The starting design was a helical minibinder modelled against a bacterial FGGY family carbohydrate kinase, possibly just one domain of it.

Target sequence: MKYIIGIDIGTTSTKALLYDHDGKIYAKANKGYQLHQEQPDMAEENPNDIFNATLSAIQKVVSGSGIDGQQVAAISWAAH

Starting design: DEEEEERQKELMKSFLKMLKSKVNSNSPKMLIAIEKLEKKLKNVKSPKELEKLIKLLLLLMYYWVTGGFSEAAFEEALEEAAEQ

Predicted starting complex, target first:
């Protein structure tokens, strides 16, 4: 069976959705990150936080479904 | 929209750098794949091509997470991206 991982990298969180061609959902993840606004020099998003959240979201849908590295047929991507 | 394109491009550059730092010398074929994406990103020609390159980056991240890299699957996806 082949799966699709849908990934949405938003301003405050990254979401991942593991689904098949019929639209059945097998796993989902939402990994948040925050702008650190309490320090004047820390107002910007940290790309490391976004990267780590994206990896974590992928890892969560993989572990929650038990899929291996060859069962994903496509990555779906959306920007907000 | 061109500001969003530039934001995506900068984010992808950061992701490639960070993924590259996580992939060590034990996976030289994945390092080569990352470097191929870096080169293609530098010369990206269209928003449609950029979208395809981001999908390939996320695929490499998936391979890293699962502990498995398929050079054949990646090269097939790379060829598909080039075809538009």

The binder's first helix lay against the target helix bearing Pro47, Ile50 and Phe51. Its third helix stretched from the target's strand residues Ile75 and Trp77 to the helical Leu55, Gln59 and Val62. All structures and binding effects here were computed, so treat each as a prediction rather than a measurement.

Below, mutated residues are the binder's, and the residues they touch are the target's. Each variant was compared with the parent sequence, the best design up to that point.

## Variant 1

Leu19, against Phe51, went to Phe; Leu59, against Ile75, to Ile; and Val65, against Ile58 and Gln59, to Thr. The variant was predicted to bind far less avidly than the parent sequence. Phe19 and Ile59 kept their partners, while Thr65 traded Ile58 for Leu55. A hydroxyl may have suited this greasy patch poorly.

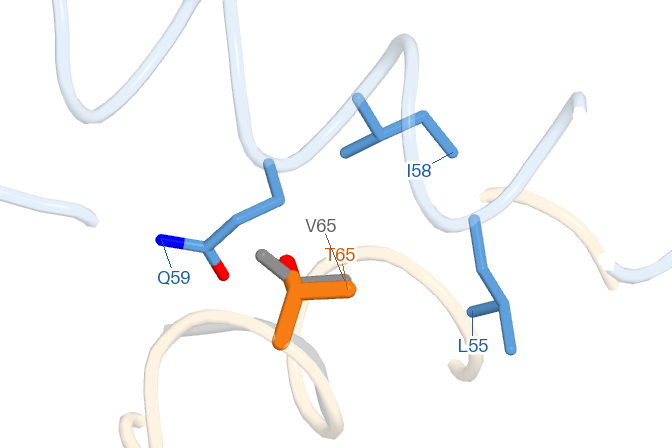
Val65 to Thr near target Leu55, Ile58 and Gln59, with the old side chain gray, the new orange and target residues blue. Here and below, any dashes link polar atoms that lie close in one sampled model; some don't hold up in repeat predictions, and the text doesn't count them.

## Variant 2

Leu11 to Ile, Ser14 to Val and Met61 to Leu altered contacts with Ile50, Pro47 and the Phe51, Thr54 and Leu55 patch, respectively. Predicted affinity sank far below the parent's. Ile11 only grazed Ile50, and Leu61 gained Ile58 but lost Thr54 and Leu55. Branched leucine perhaps fitted less well than flexible methionine.

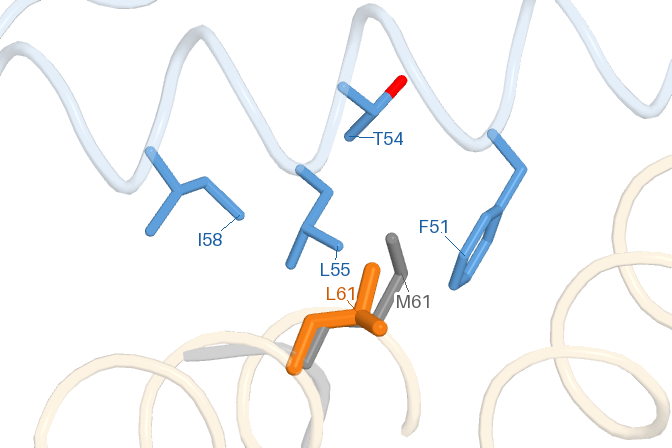
Met61 to Leu, with target Phe51, Thr54, Leu55 and Ile58.

## Variant 3

Leu11, on Ile50, became Ser; Met18, on Pro47, Asn48 and Phe51, became Tyr; and Met61, on Phe51, Thr54 and Leu55, became Leu. The target was expected to be bound much worse. No reliable pose emerged, so contacts could not explain the result.

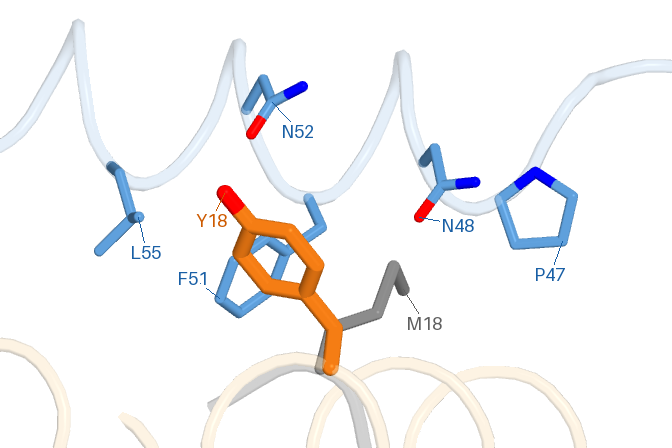
Met18 to Tyr, overlaid on the parent's pose, with target Pro47, Asn48, Phe51 and Leu55.

## Variant 4

Arg7 to Ser changed a residue brushing His80. Phe15 to Met and Lys22 to Phe changed two neighbours of Phe51, the former also touching Ile9, Ile50 and Thr54. Modelled engagement faded sharply. The binder could not be placed with confidence, leaving the cause open.

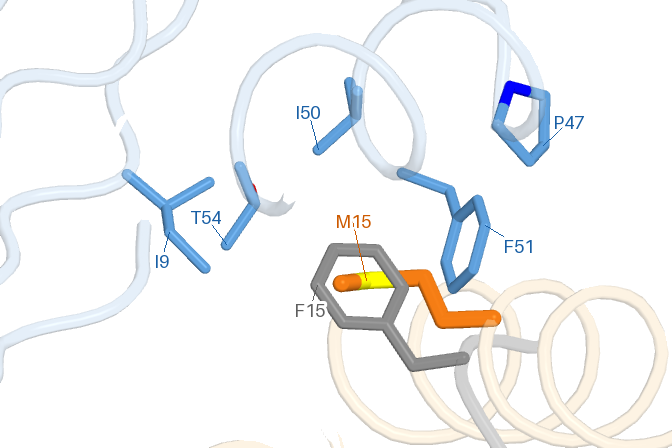
Phe15 to Met, with target Ile9, Ile50, Phe51 and Thr54.

## Variant 5

Arg7, near His80, went to Thr; Leu19, on Phe51, to His; and Thr66, on Val62 and Gly69, to Gln. This binder fell far short of the parent in the predictions. Its placement was uncertain, though a more polar side chain beside Phe51 may have contributed.

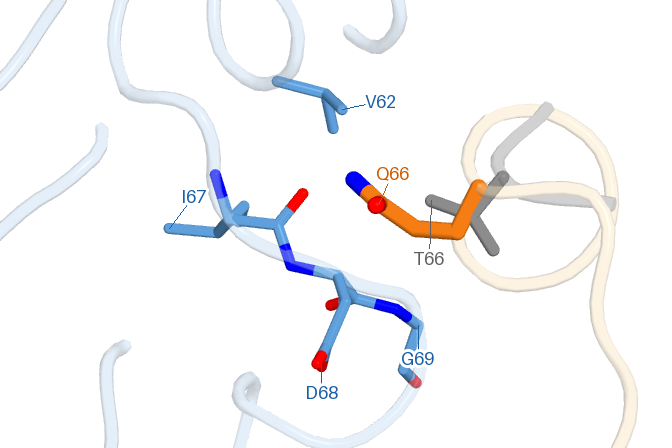
Thr66 to Gln, overlaid on the parent's pose, with target Val62 and Gly69.

## Variant 6

Met18 to Thr replaced a partner of Pro47, Asn48 and Phe51. Ile54 to Val and Leu58 to Tyr replaced two partners of Trp77, the latter also meeting Ile7 and Ile75. With these included, the binder was expected to trail the parent badly. Yet Thr18 hydrogen-bonded to Asn48, and Tyr58 bonded to Trp77 and reached Ile9 and Thr54. The larger ring may have unsettled its helix, since binder Val65 and Thr66 each lost a partner.

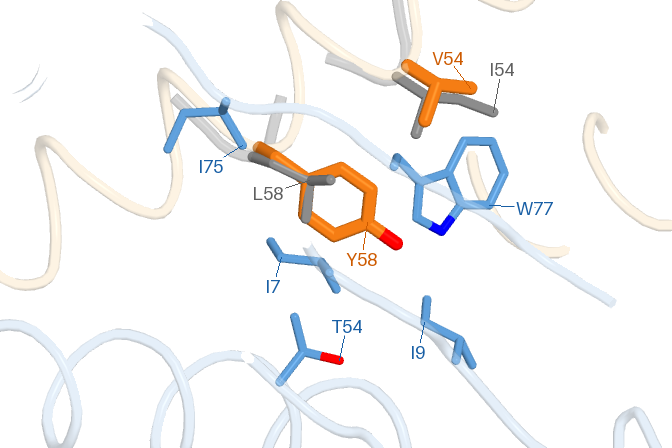
Leu58 to Tyr and Ile54 to Val, with target Ile7, Ile9, Ile75 and Trp77.

## Variant 7

Lys22, on Phe51 and Leu55, became His; Lys55, on Trp77, became Arg; and Val65, on Ile58 and Gln59, became Glu. Far less avid binding was predicted. There was no dependable pose, but a charge against the target's Ile58 would plausibly be costly.

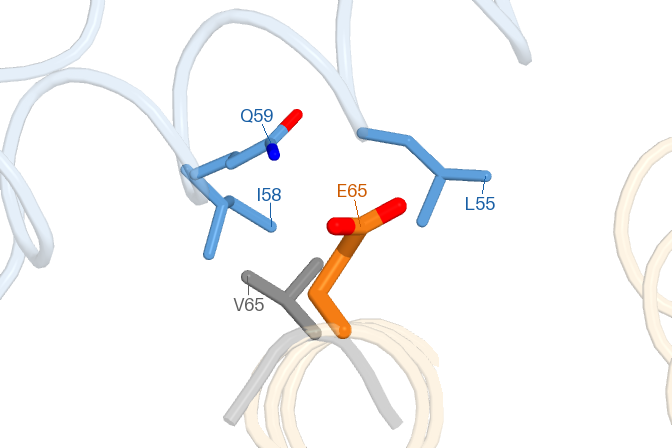
Val65 to Glu, with target Leu55, Ile58 and Gln59.

## Variant 8

Arg7 to Lys came with Leu58 to Asn. The arginine had skimmed His80, and the leucine had nestled among Ile7, Ile75 and Trp77. Computed affinity dropped steeply, and no clear pose was found. Asparagine is the likelier culprit, because burying an amide among hydrophobic groups sacrifices its bonds to water.

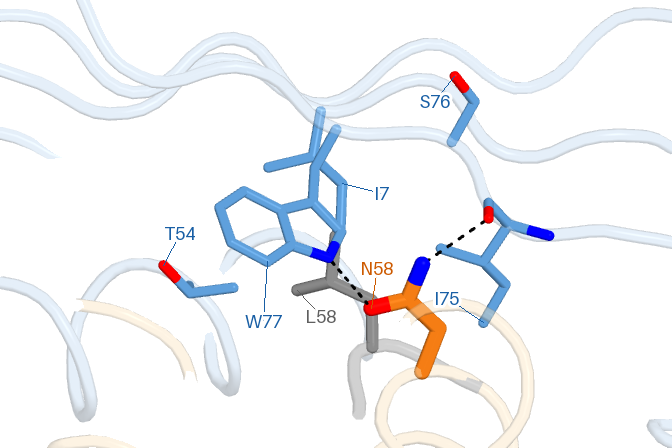
Leu58 to Asn, with target Ile7, Ile75 and Trp77.

## Variant 9

Leu11, on Ile50, went to Val; Leu59, on Ile75, to Met; and Val65, on Ile58 and Gln59, to Thr. The target was predicted to be held much more weakly. Val11 made no lasting contact, Met59 only brushed Ile75, and Thr65 kept just Gln59, suggesting that hydrophobic packing had thinned throughout.

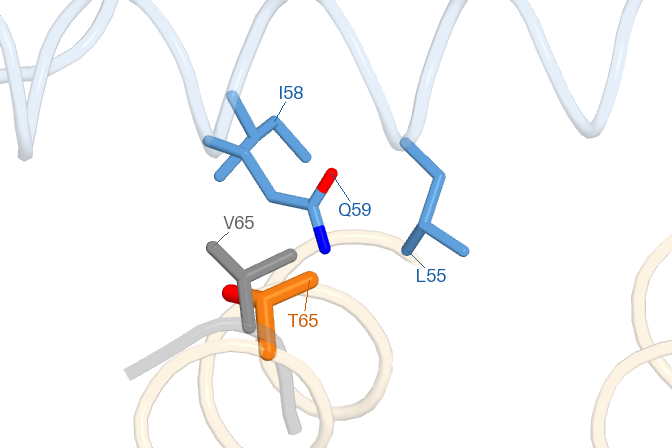
Val65 to Thr, with target Leu55, Ile58 and Gln59.

## Variant 10

Lys22 to Phe and Met61 to Tyr replaced partners of Phe51 and Leu55, and Val65 to Trp a partner of Ile58 and Gln59. Expected engagement weakened greatly. No trustworthy pose resulted; three new rings may have crowded the target helix.

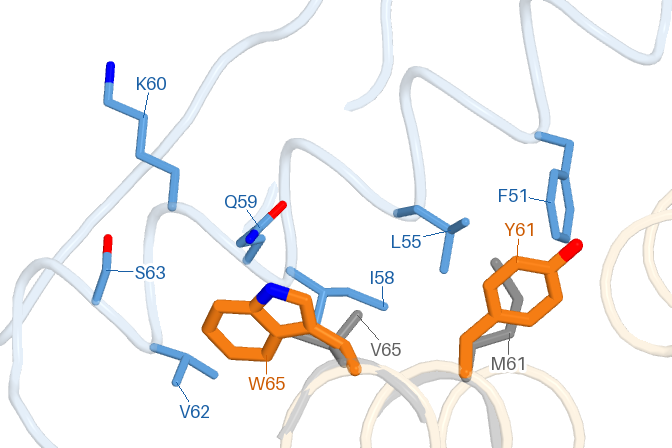
Val65 to Trp and Met61 to Tyr, overlaid on the parent's pose, with target Phe51, Leu55, Ile58 and Gln59.

## Variant 11

Glu51 to Ser and Lys55 to Ser shortened two neighbours of Trp77, while Phe69 to Ala changed a loop residue with no regular partner. The binder outperformed the parent in the predictions and became the new parent sequence. Both serines touched Trp77 lightly, Ala69 met the target's Gly69, and binder Leu11, Tyr62 and Val65 gained Ile9, Ile75 and Leu55, respectively. Despite some lost contacts, shedding bulk may have let the helices seat better.

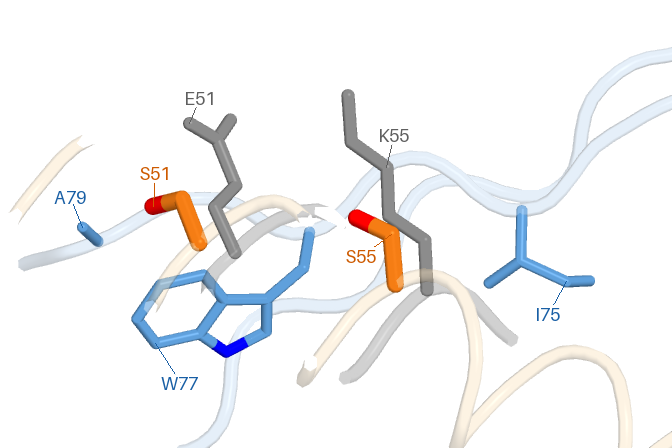
Lys55 to Ser and Glu51 to Ser, with target Ile75, Trp77 and Ala79.

## Variant 12

Ser14, on Pro47, became Leu; Phe15, on Ile9, Ile50 and Phe51, became Gln; and binder Ala73, on the target's own Ala73, became Arg. The variant was expected to lag far behind its parent. Gln15 and Arg73 formed hydrogen bonds to the target backbone, but binder Ser70 lost its bonds to Gly69 and Val72. The new polar contacts apparently did not repay the disruption.

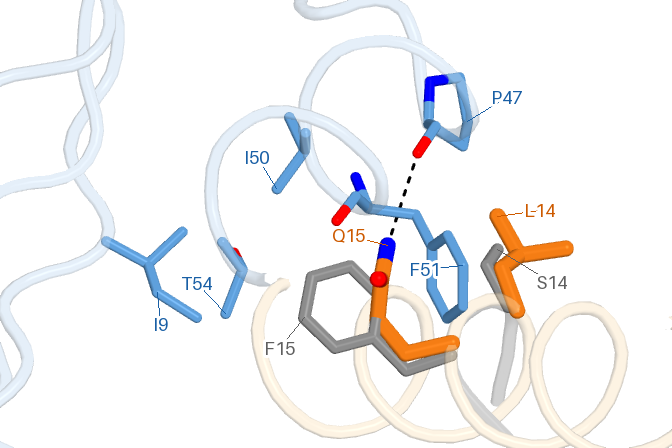
Phe15 to Gln and Ser14 to Leu, with target Ile9, Pro47, Ile50 and Phe51.

## Variant 13

Phe15, on Ile9, Ile50 and Phe51, went to Leu; Lys22, on Phe51, to Gln; and Val65, on Leu55 and Gln59, to Trp. Less avid binding was predicted. Leu15 missed Ile9, Trp65 missed Leu55, and binder Tyr62 lost Ile5. Tryptophan may have been too large, although no mutation was tested alone.

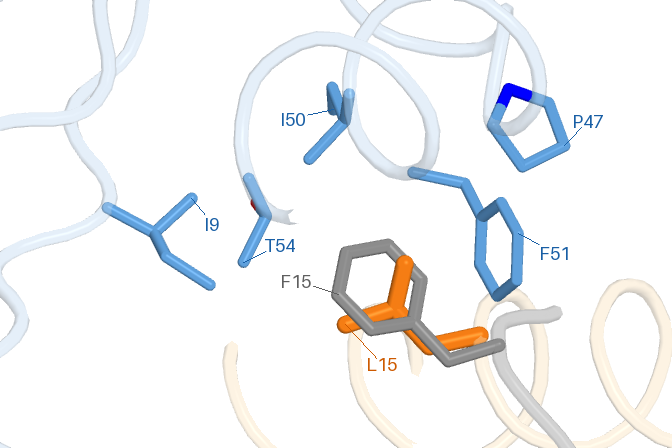
Phe15 to Leu, with target Ile9, Ile50 and Phe51.

## Variant 14

Leu11 to Lys and Ile54 to Glu put charges where the binder had touched Ile9 and Ile50, and Trp77, respectively. Predicted affinity fell far below the parent's. Lys11 found no stable partner, while Glu54 stayed against Trp77 and hydrogen-bonded to it. One bond probably could not offset the lost hydrophobic cover.

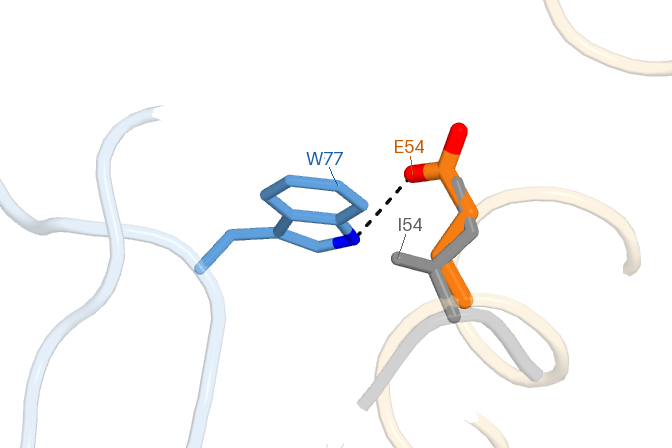
Ile54 to Glu, with target Trp77.

## Variant 15

Ser14, beside Pro47, became Asn, and Leu59, against Ile75, became Met. The target was predicted to be bound better, and both mutations were carried forward. Asn14 kept Pro47, while Met59 spanned Ala74 and Ile75. That longer reach may have helped, though it was absent in variant 9, where methionine had different companions.

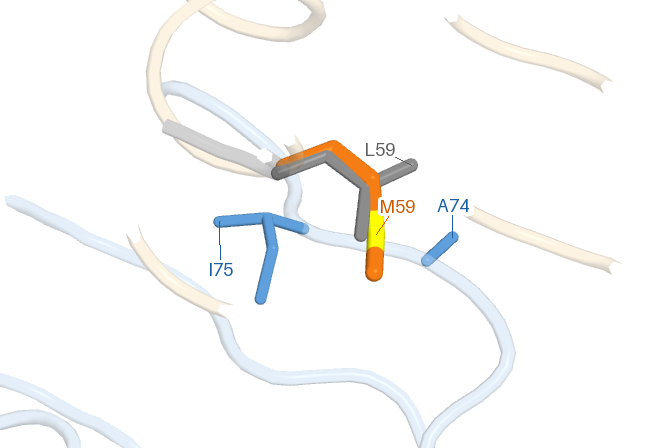
Leu59 to Met, with target Ala74 and Ile75.

## Variant 16

Gln8, on Trp77, went to Asp; Phe15, on Ile9, Ile50, Phe51 and Thr54, to Leu; and Met18, on Asn48 and Phe51, to Leu. Modelled engagement strengthened, making this the parent sequence. Asp8 only grazed Trp77 and Leu15 kept just Phe51, but Leu18 added Pro47 and binder Tyr62 added Gly69. These contacts hardly explain the gain. Leu15 had also appeared in the weaker variant 13, so the credit belongs to the combination.

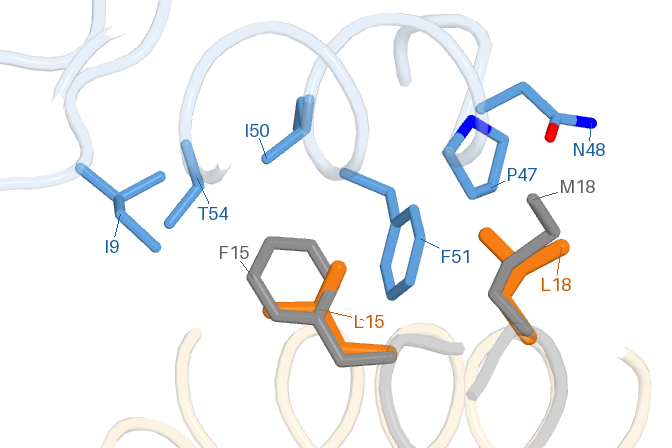
Phe15 to Leu and Met18 to Leu, with target Pro47, Asn48, Ile50 and Phe51.

## Variant 17

Glu5, with no regular partner, became Phe; Leu15, on Phe51, returned to Phe; and Gly68, brushing Gln70, became Asn. This binder was predicted to do far worse than its parent. Phe15 recovered Ile9, Ile50 and Thr54, but Phe5 found no partner, binder Leu11 lost Ile50, and binder Ala69 lost Gly69 and Gln70. Replacing a flexible glycine may have distorted the binder's loop.

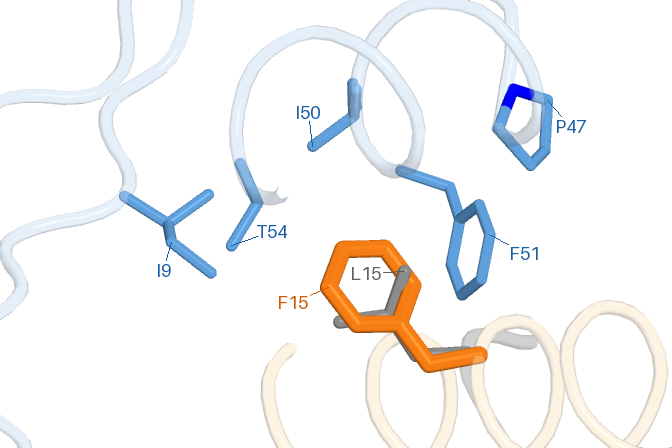
Leu15 to Phe, with target Ile9, Ile50, Phe51 and Thr54.

## What the target wants

The best design was variant 16, which also carried the mutations of variants 11 and 15. It had a confidently modelled interface and was predicted to bind far better than the start.

Final design: DEEEEERDKELMKNLLKLLKSKVNSNSPKMLIAIEKLEKKLKNVKSPKELSKLISLLLMLMYYWVTGGASEAAFEEALEEAAEQ

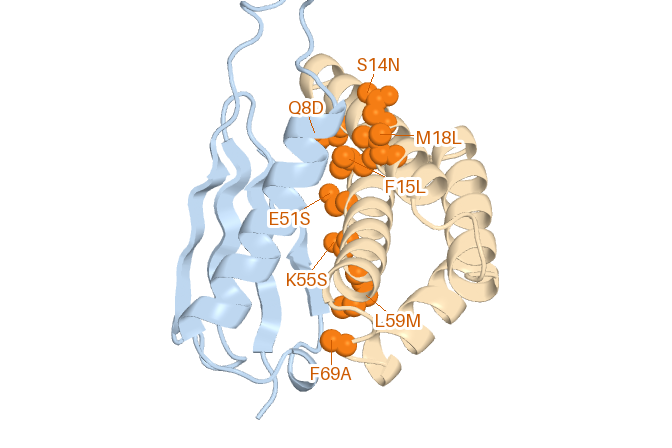
The final complex, with the target pale blue, the binder pale orange and side chains that differ from the start as orange spheres.

The predictions favored a hydrophobic face of mostly medium-sized side chains. Binder Leu15, Leu18, Leu19 and Met61 surrounded the target's Phe51, and Leu11 reached Ile9 and Ile50. Binder Ile54, Leu58 and Met59 covered the strand from Ala74 to Trp77. Binder Tyr62 bridged the target's Ile5, Ile58, Val72 and Ile75, and compact Val65 met Leu55 and Gln59.

At the rim, the predictions favored small residues at binder positions 51, 55 and 69, with Ser55 and Ser70 hydrogen-bonding to the target backbone. They disfavored variants with polar or charged residues at 11, 54, 58 or 65, or larger rings at 58, 61 or 65, even when new hydrogen bonds formed. Because mutations always came in groups, each single-position preference remains an inference.